Q: The target is a DNA binding protein with this sequence: MKVGDLFTRSDIETRPCVHCGAPAVALDAHRAMHFEVADNGARTAWPECFTIVRDRRKTLGTTAEVAA

The starting minibinder is: SNNGEATLKVIGIIKKGDKRVIKILIDLKKDDKKLKELLTKLHKKKLANLAKVKVKEMKGTKLILELTMKKEYVDEVMVMAVEIVFNNQ

Predicted complex (target, then binder):
């Protein structure tokens, strides 16, 4: 991120993370961020991948990534 | 009249040790005081756990916010700040 960077609606369009399947946005050519708007309108952004095992969050040890 | 969809531009970045101070220009493309006030409130509320939000300018079609956060949270704060603009206009 640098001075002069311009963001539009397309910059928040989500794609599935290749590791965990959660919705993610591209930050640049190499990085992504998980991002989700819940049905009640709550917004969360998080870098780490996890899955749910027996109702508990378990980390995968990876971070968000979207396909090129 | 309508001059297009809003944009968000990074107009300043100051590094202060482990903190970042990021100035963003939100151009709504219309002079909408209620929307500027709503977007200010939403940025302060939704980012409260990650960043301090100050209003630097609210004039015409433009809203300038200053966001202060730990450098580790820059990506999360920026994604949320951009989303707030485009899903609340």

A: All structures and binding outcomes here are computational predictions, and none has been measured.

Q: Do Asp75Trp, Met78Trp and Glu83Val together leave the binder better or worse than the starting baseline?

A: Far worse, by prediction. In the binder's third helix, Asp75 and Glu83 form salt bridges with target Arg31 and Arg43, while Met78 rests against target Met1. The candidate cannot be placed reliably on the target. Losing both acids while adding bulky rings is a plausible cause, but no single replacement can be blamed.

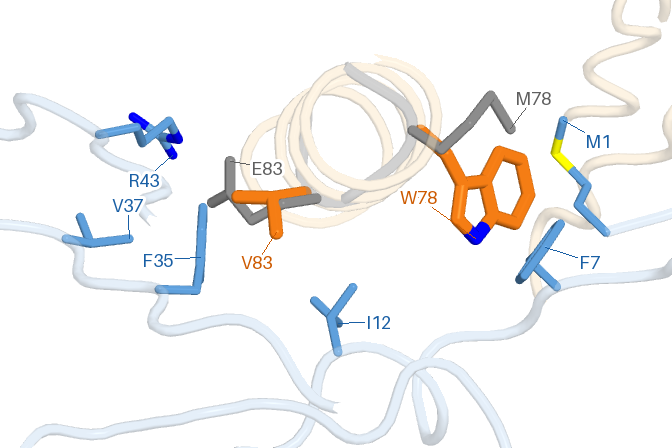
Glu83Val and Met78Trp near target Met1, Phe35 and Arg43, with old side chains gray, new ones orange and target residues blue. Throughout, dashed lines are the polar contacts of just the one model drawn; the discussion ignores those that don't recur across predictions.

Q: Would you expect Leu8Tyr, Asp75Glu and Val82Tyr to help the binder engage?

A: No, they are expected to hinder it severely. Binder Leu8 pairs its backbone with target Phe7, Val82 touches target Phe7 and Ile12, and Asp75 bridges to target Arg31. No dependable binding arrangement emerges afterward. Glutamate keeps the charge, so two tyrosines crowding Phe7 may be the trouble, though the effects are not separated.

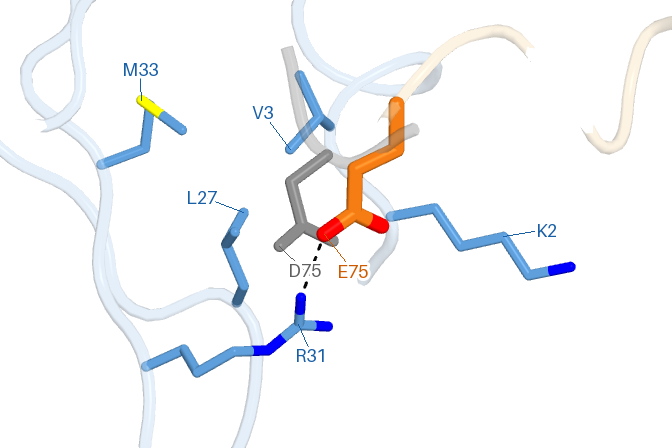
Asp75Glu beside target Leu27, Arg31 and Met33.

Q: Were the binder to carry Ile13Glu, Glu76Tyr and Phe86Pro, how would it fare?

A: Far worse than the baseline, the prediction says. Binder Ile13 covers the target's first three residues, Glu76 meets target Met33 and Ala45, and Phe86 lies against target Phe7, Thr8, Arg9 and Ile12. The new contacts are too uncertain to describe. Proline could disrupt the helix as well as removing a well-placed ring, and glutamate may be a poor substitute for isoleucine's nonpolar surface.

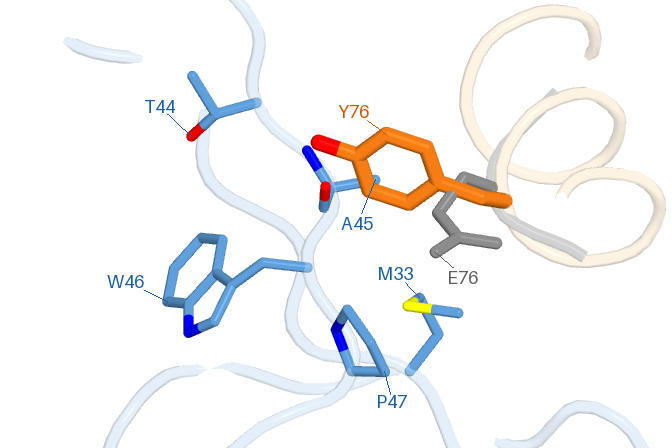
Glu76Tyr near target Met33, Ala45 and Trp46.

Q: Can Asp18Lys, Lys46Glu and Glu76Lys be regarded as beneficial?

A: Yes, predicted binding improves, and this candidate becomes the baseline. Lys46, in the binder's second helix, holds a positive charge near target Arg43, and glutamate turns that pairing into a salt bridge. Binder Ile84 also gains contact with Arg43. Loop position 18 has no steady target contact either way, and position 76 stays against target Met33 and Ala45. The charge reversal at 46 is the likeliest explanation, but it is not isolated.

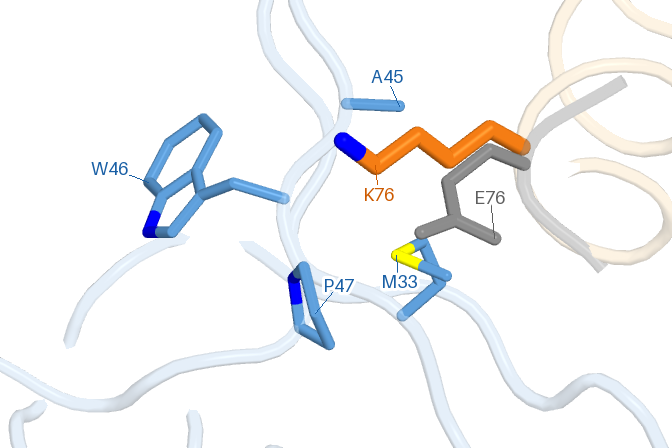
Glu76Lys beside target Met33, Ala45 and Pro47.

Q: Does Val10Ile make this a better or a worse binder?

A: Neither; computed binding stays comparable, so the baseline stands. Either residue, in the binder's first strand, makes backbone hydrogen bonds with target Gly4 and Asp5. Isoleucine trades packing against target Asp5 for Val3 and Phe7, while binder Ile22 loses touch with target Met1. These shifts may cancel.

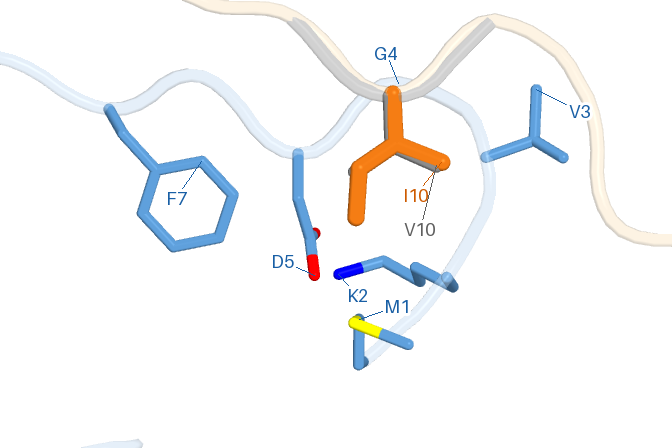
Val10Ile among target Met1, Val3, Gly4, Asp5 and Phe7.

Q: Lys76Glu with Val82Lys: good idea or bad idea for binding?

A: Good idea; predicted affinity rises, and both enter the baseline. Binder position 76 returns to glutamate with the same neighbors. Lys82 keeps valine's contact with target Phe7 but not Ile12. Elsewhere, binder Glu5 exchanges its salt bridge with target Arg9 for a hydrogen bond to that residue's backbone, Val10 gains target Lys2 and Val3, and Leu8 stops packing against Phe7. These mixed changes do not clearly explain the gain.

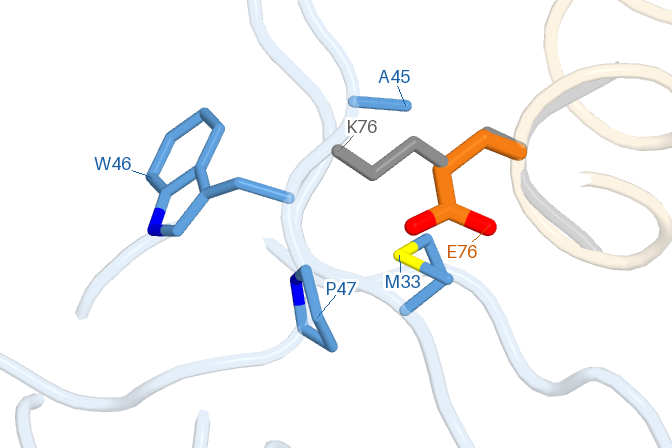
Lys76Glu beside target Met33, Ala45 and Pro47.

Q: Tell me whether Ile22Leu leaves binding better or worse than the baseline.

A: Neither; modelled binding looks about equal, and Ile22 stays. Both isomers reach target Met1 from the binder's second strand, which suggests that this nonpolar contact tolerates different branching.

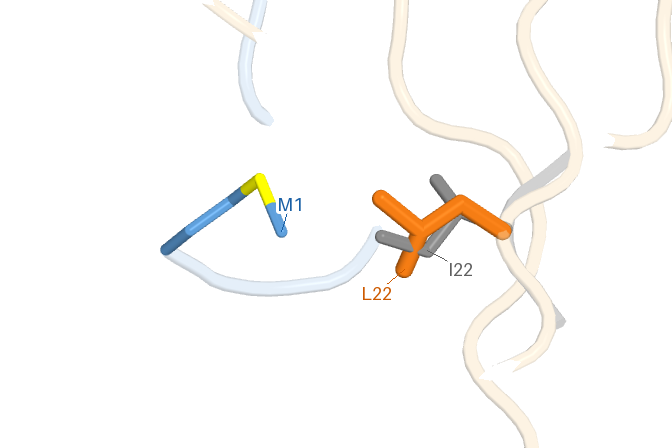
Ile22Leu next to target Met1.

Q: Would you expect Leu8Arg, Ile22Tyr and Gln89Phe to help?

A: No, predicted engagement falls sharply. Binder position 8 loses its backbone pairing with target Phe7, position 22 loses target Met1, and position 89, which only grazes target Arg9 in the baseline, finds no stable partner. Binder Thr7 and Lys9 also lose contacts with target Leu6 and Gly4, respectively. The strand pairing seems to come apart, though which replacement drives that is unclear.

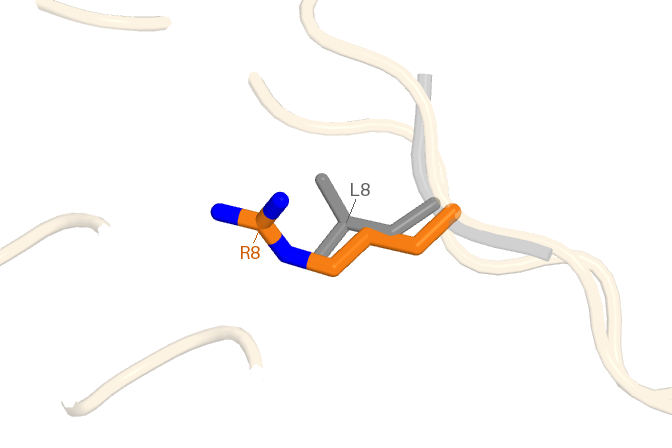
Leu8Arg on the binder, with no target residue near enough to be drawn.

Q: With Lys9Arg, Val10Ile and Glu83Tyr, how would the binder fare?

A: It is predicted to be on par with the baseline, so none is kept. Binder Arg9 adds a hydrogen bond to the backbone of target Gly4, and Ile10 reaches target Phe7. Tyr83 lies against target Ile12, Phe35, Val37 and Arg43 but gives up glutamate's salt bridge to Arg43. Binder Met80 and Asn87 lose contacts too, so gains and losses may balance.

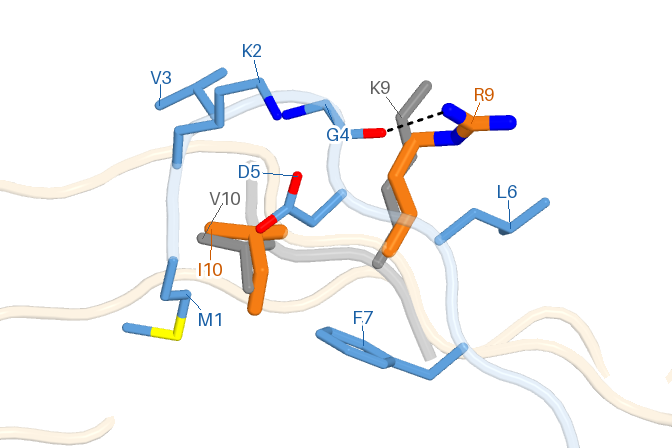
Val10Ile and Lys9Arg along target Gly4, Asp5, Leu6 and Phe7.

Q: Can Gly12Ile with Val79Phe be considered beneficial?

A: No, the pair is computed to be highly detrimental. Binder Gly12 only brushes target Val3, while Val79 sits against target Met33 and Phe35. Both replacements add considerable bulk, and the candidate has no trustworthy placement on the target. Overcrowding is a reasonable guess.

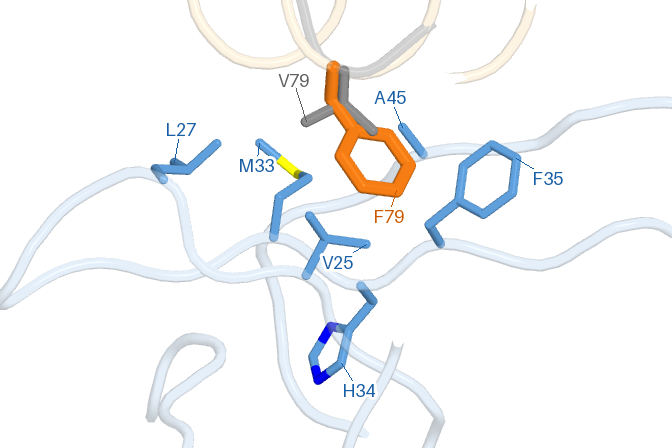
Val79Phe near target Val25, Leu27, Met33 and Phe35.

Q: Do Thr7Leu and Asp75Tyr make a better or a worse binder?

A: A worse one, by prediction. Binder position 7 touches target Leu6 either way. Tyr75 keeps the contact with target Leu27, and it leans on and hydrogen-bonds to target Arg31, but the salt bridge is gone. A neutral ring probably suits that arginine less than an acid does, although Thr7Leu may contribute.

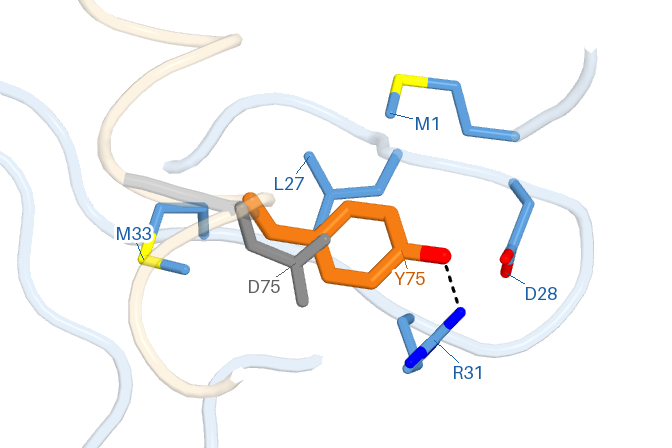
Asp75Tyr beside target Leu27, Asp28 and Arg31.

Q: Asp75Val plus Phe86Leu: good idea or bad?

A: Bad idea; expected binding drops steeply. Valine cannot reproduce the salt bridge from binder Asp75 to target Arg31, and leucine offers less surface than Phe86 spreads over target Phe7, Thr8, Arg9 and Ile12. Two anchors of the helix may weaken at once, but the modelled complex is too uncertain to show it.

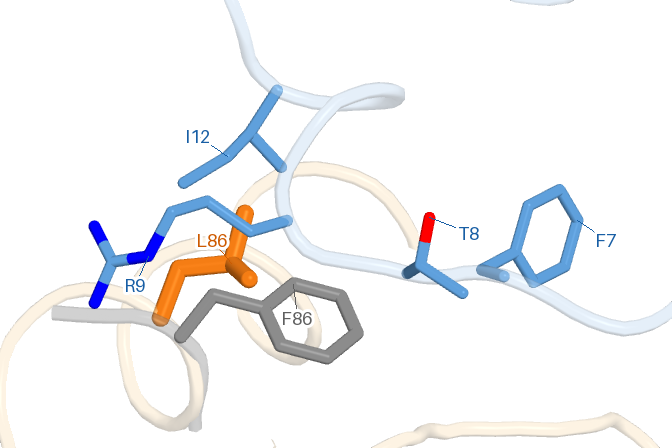
Phe86Leu near target Phe7, Thr8, Arg9 and Ile12.

Q: Does Lys9Arg alone leave binding better or worse?

A: Better in the prediction, and it joins the baseline. Binder Lys9 rests against target Gly4 and Leu6. Arginine keeps the Leu6 contact and hydrogen-bonds to the Gly4 backbone, plausibly securing the paired strands. Binder Lys82 also reaches target Ile12, while Glu46 loses its salt bridge with target Arg43. The same hydrogen bond appears alongside Val10Ile and Glu83Tyr, so those companions may mask the benefit.

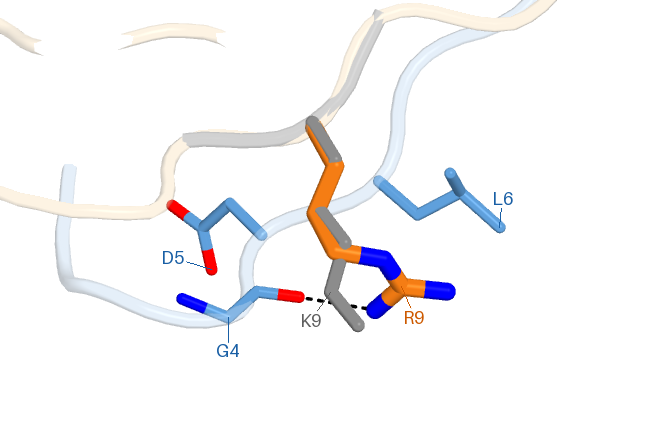
Lys9Arg beside target Gly4, Asp5 and Leu6.

Q: Would you expect Lys82Leu to help the binder engage?

A: No, it is predicted to hinder engagement, so Lys82 stays. Both side chains touch target Phe7 and Ile12, where leucine might seem the natural fit. Several contacts shift elsewhere, in both directions, without settling the cause. Perhaps lysine's carbon chain supplies enough packing while its charged tip suits the surrounding water.

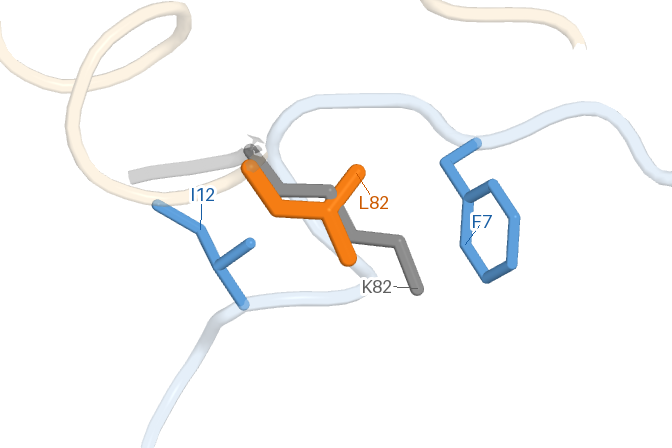
Lys82Leu next to target Phe7 and Ile12.

Q: Were this baseline to carry Val10Ile, how would it fare?

A: About the same, as modelled, and valine remains. Isoleucine preserves the backbone bonds to target Gly4 and Asp5 and the packing against target Met1, Lys2 and Val3. It adds target Phe7, but binder Glu83 loses target Ile12. An extra local contact need not improve the whole interface.

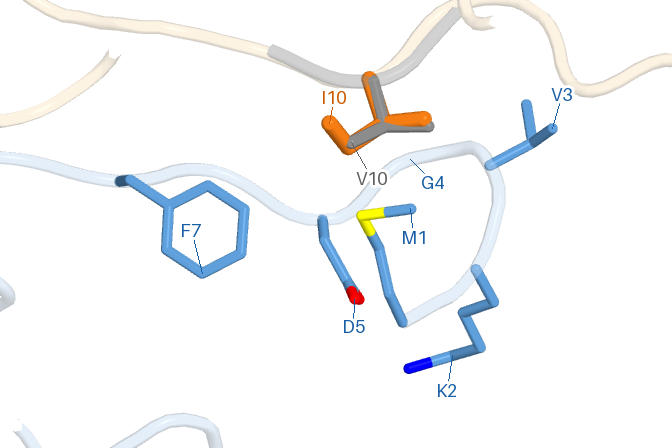
Val10Ile among target Met1, Lys2, Val3 and Phe7.

Q: Can Val79Phe by itself be regarded as beneficial?

A: No, it is strongly detrimental to predicted binding. Binder Val79 fits against target Met33 and Phe35. Phenylalanine keeps Phe35 and reaches target Ile12 and Val25, but loses Met33. Farther away, binder Glu5 loses target Thr8 and Arg9, and Glu46 stops packing against target Arg43. The ring probably pushes the binder out of position, which could also explain its poor showing with Gly12Ile.

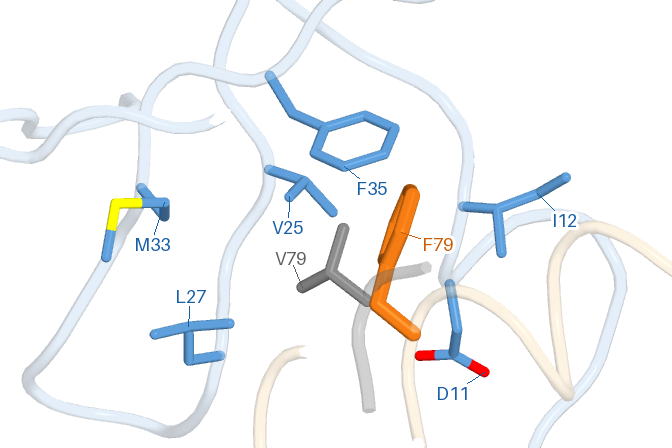
Val79Phe among target Ile12, Val25, Met33 and Phe35.

Q: Which candidate ranks best overall?

A: The one carrying Lys9Arg, Asp18Lys, Lys46Glu and Val82Lys, which is predicted to bind far better than the start.

Its sequence is: SNNGEATLRVIGIIKKGKKRVIKILIDLKKDDKKLKELLTKLHKKELANLAKVKVKEMKGTKLILELTMKKEYVDEVMVMAKEIVFNNQ

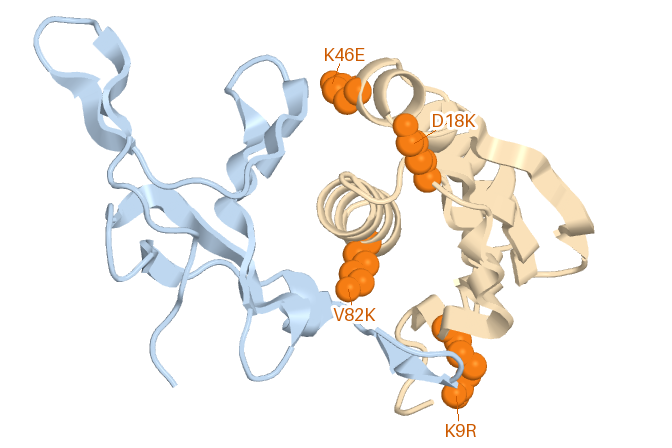
The whole final complex, with the target pale blue, the binder pale orange and side chains that differ from the start as orange spheres.

Q: What does this target want from a binder?

A: The predictions favor a strand paired with the target's N-terminal segment and a helix covering the nonpolar patch beside it. On the strand, binder Leu8 and Val10 make backbone bonds with target Phe7, Gly4 and Asp5, and arginine is preferred to lysine at binder position 9. Medium aliphatic side chains suit the area around target Met1: valine or isoleucine at 10, isoleucine at 13, and isoleucine or leucine at 22.

On the helix, the favored set is a compact Val79 against target Met33 and Phe35, lysine over leucine at 82, and the Phe86 ring against target Phe7 and Ile12. Acids at binder positions 75, 46 and 83 face target Arg31 and Arg43. Support for those acids and for Phe86 comes from combined replacements, and one candidate with Tyr83 holds level.

The clearest thing to avoid is a bulky ring at 79. More tentatively, the predictions disfavor removing the acid at 75, placing a positive charge at 46, putting proline in the helix, and crowding large side chains around target Met1 and Phe7.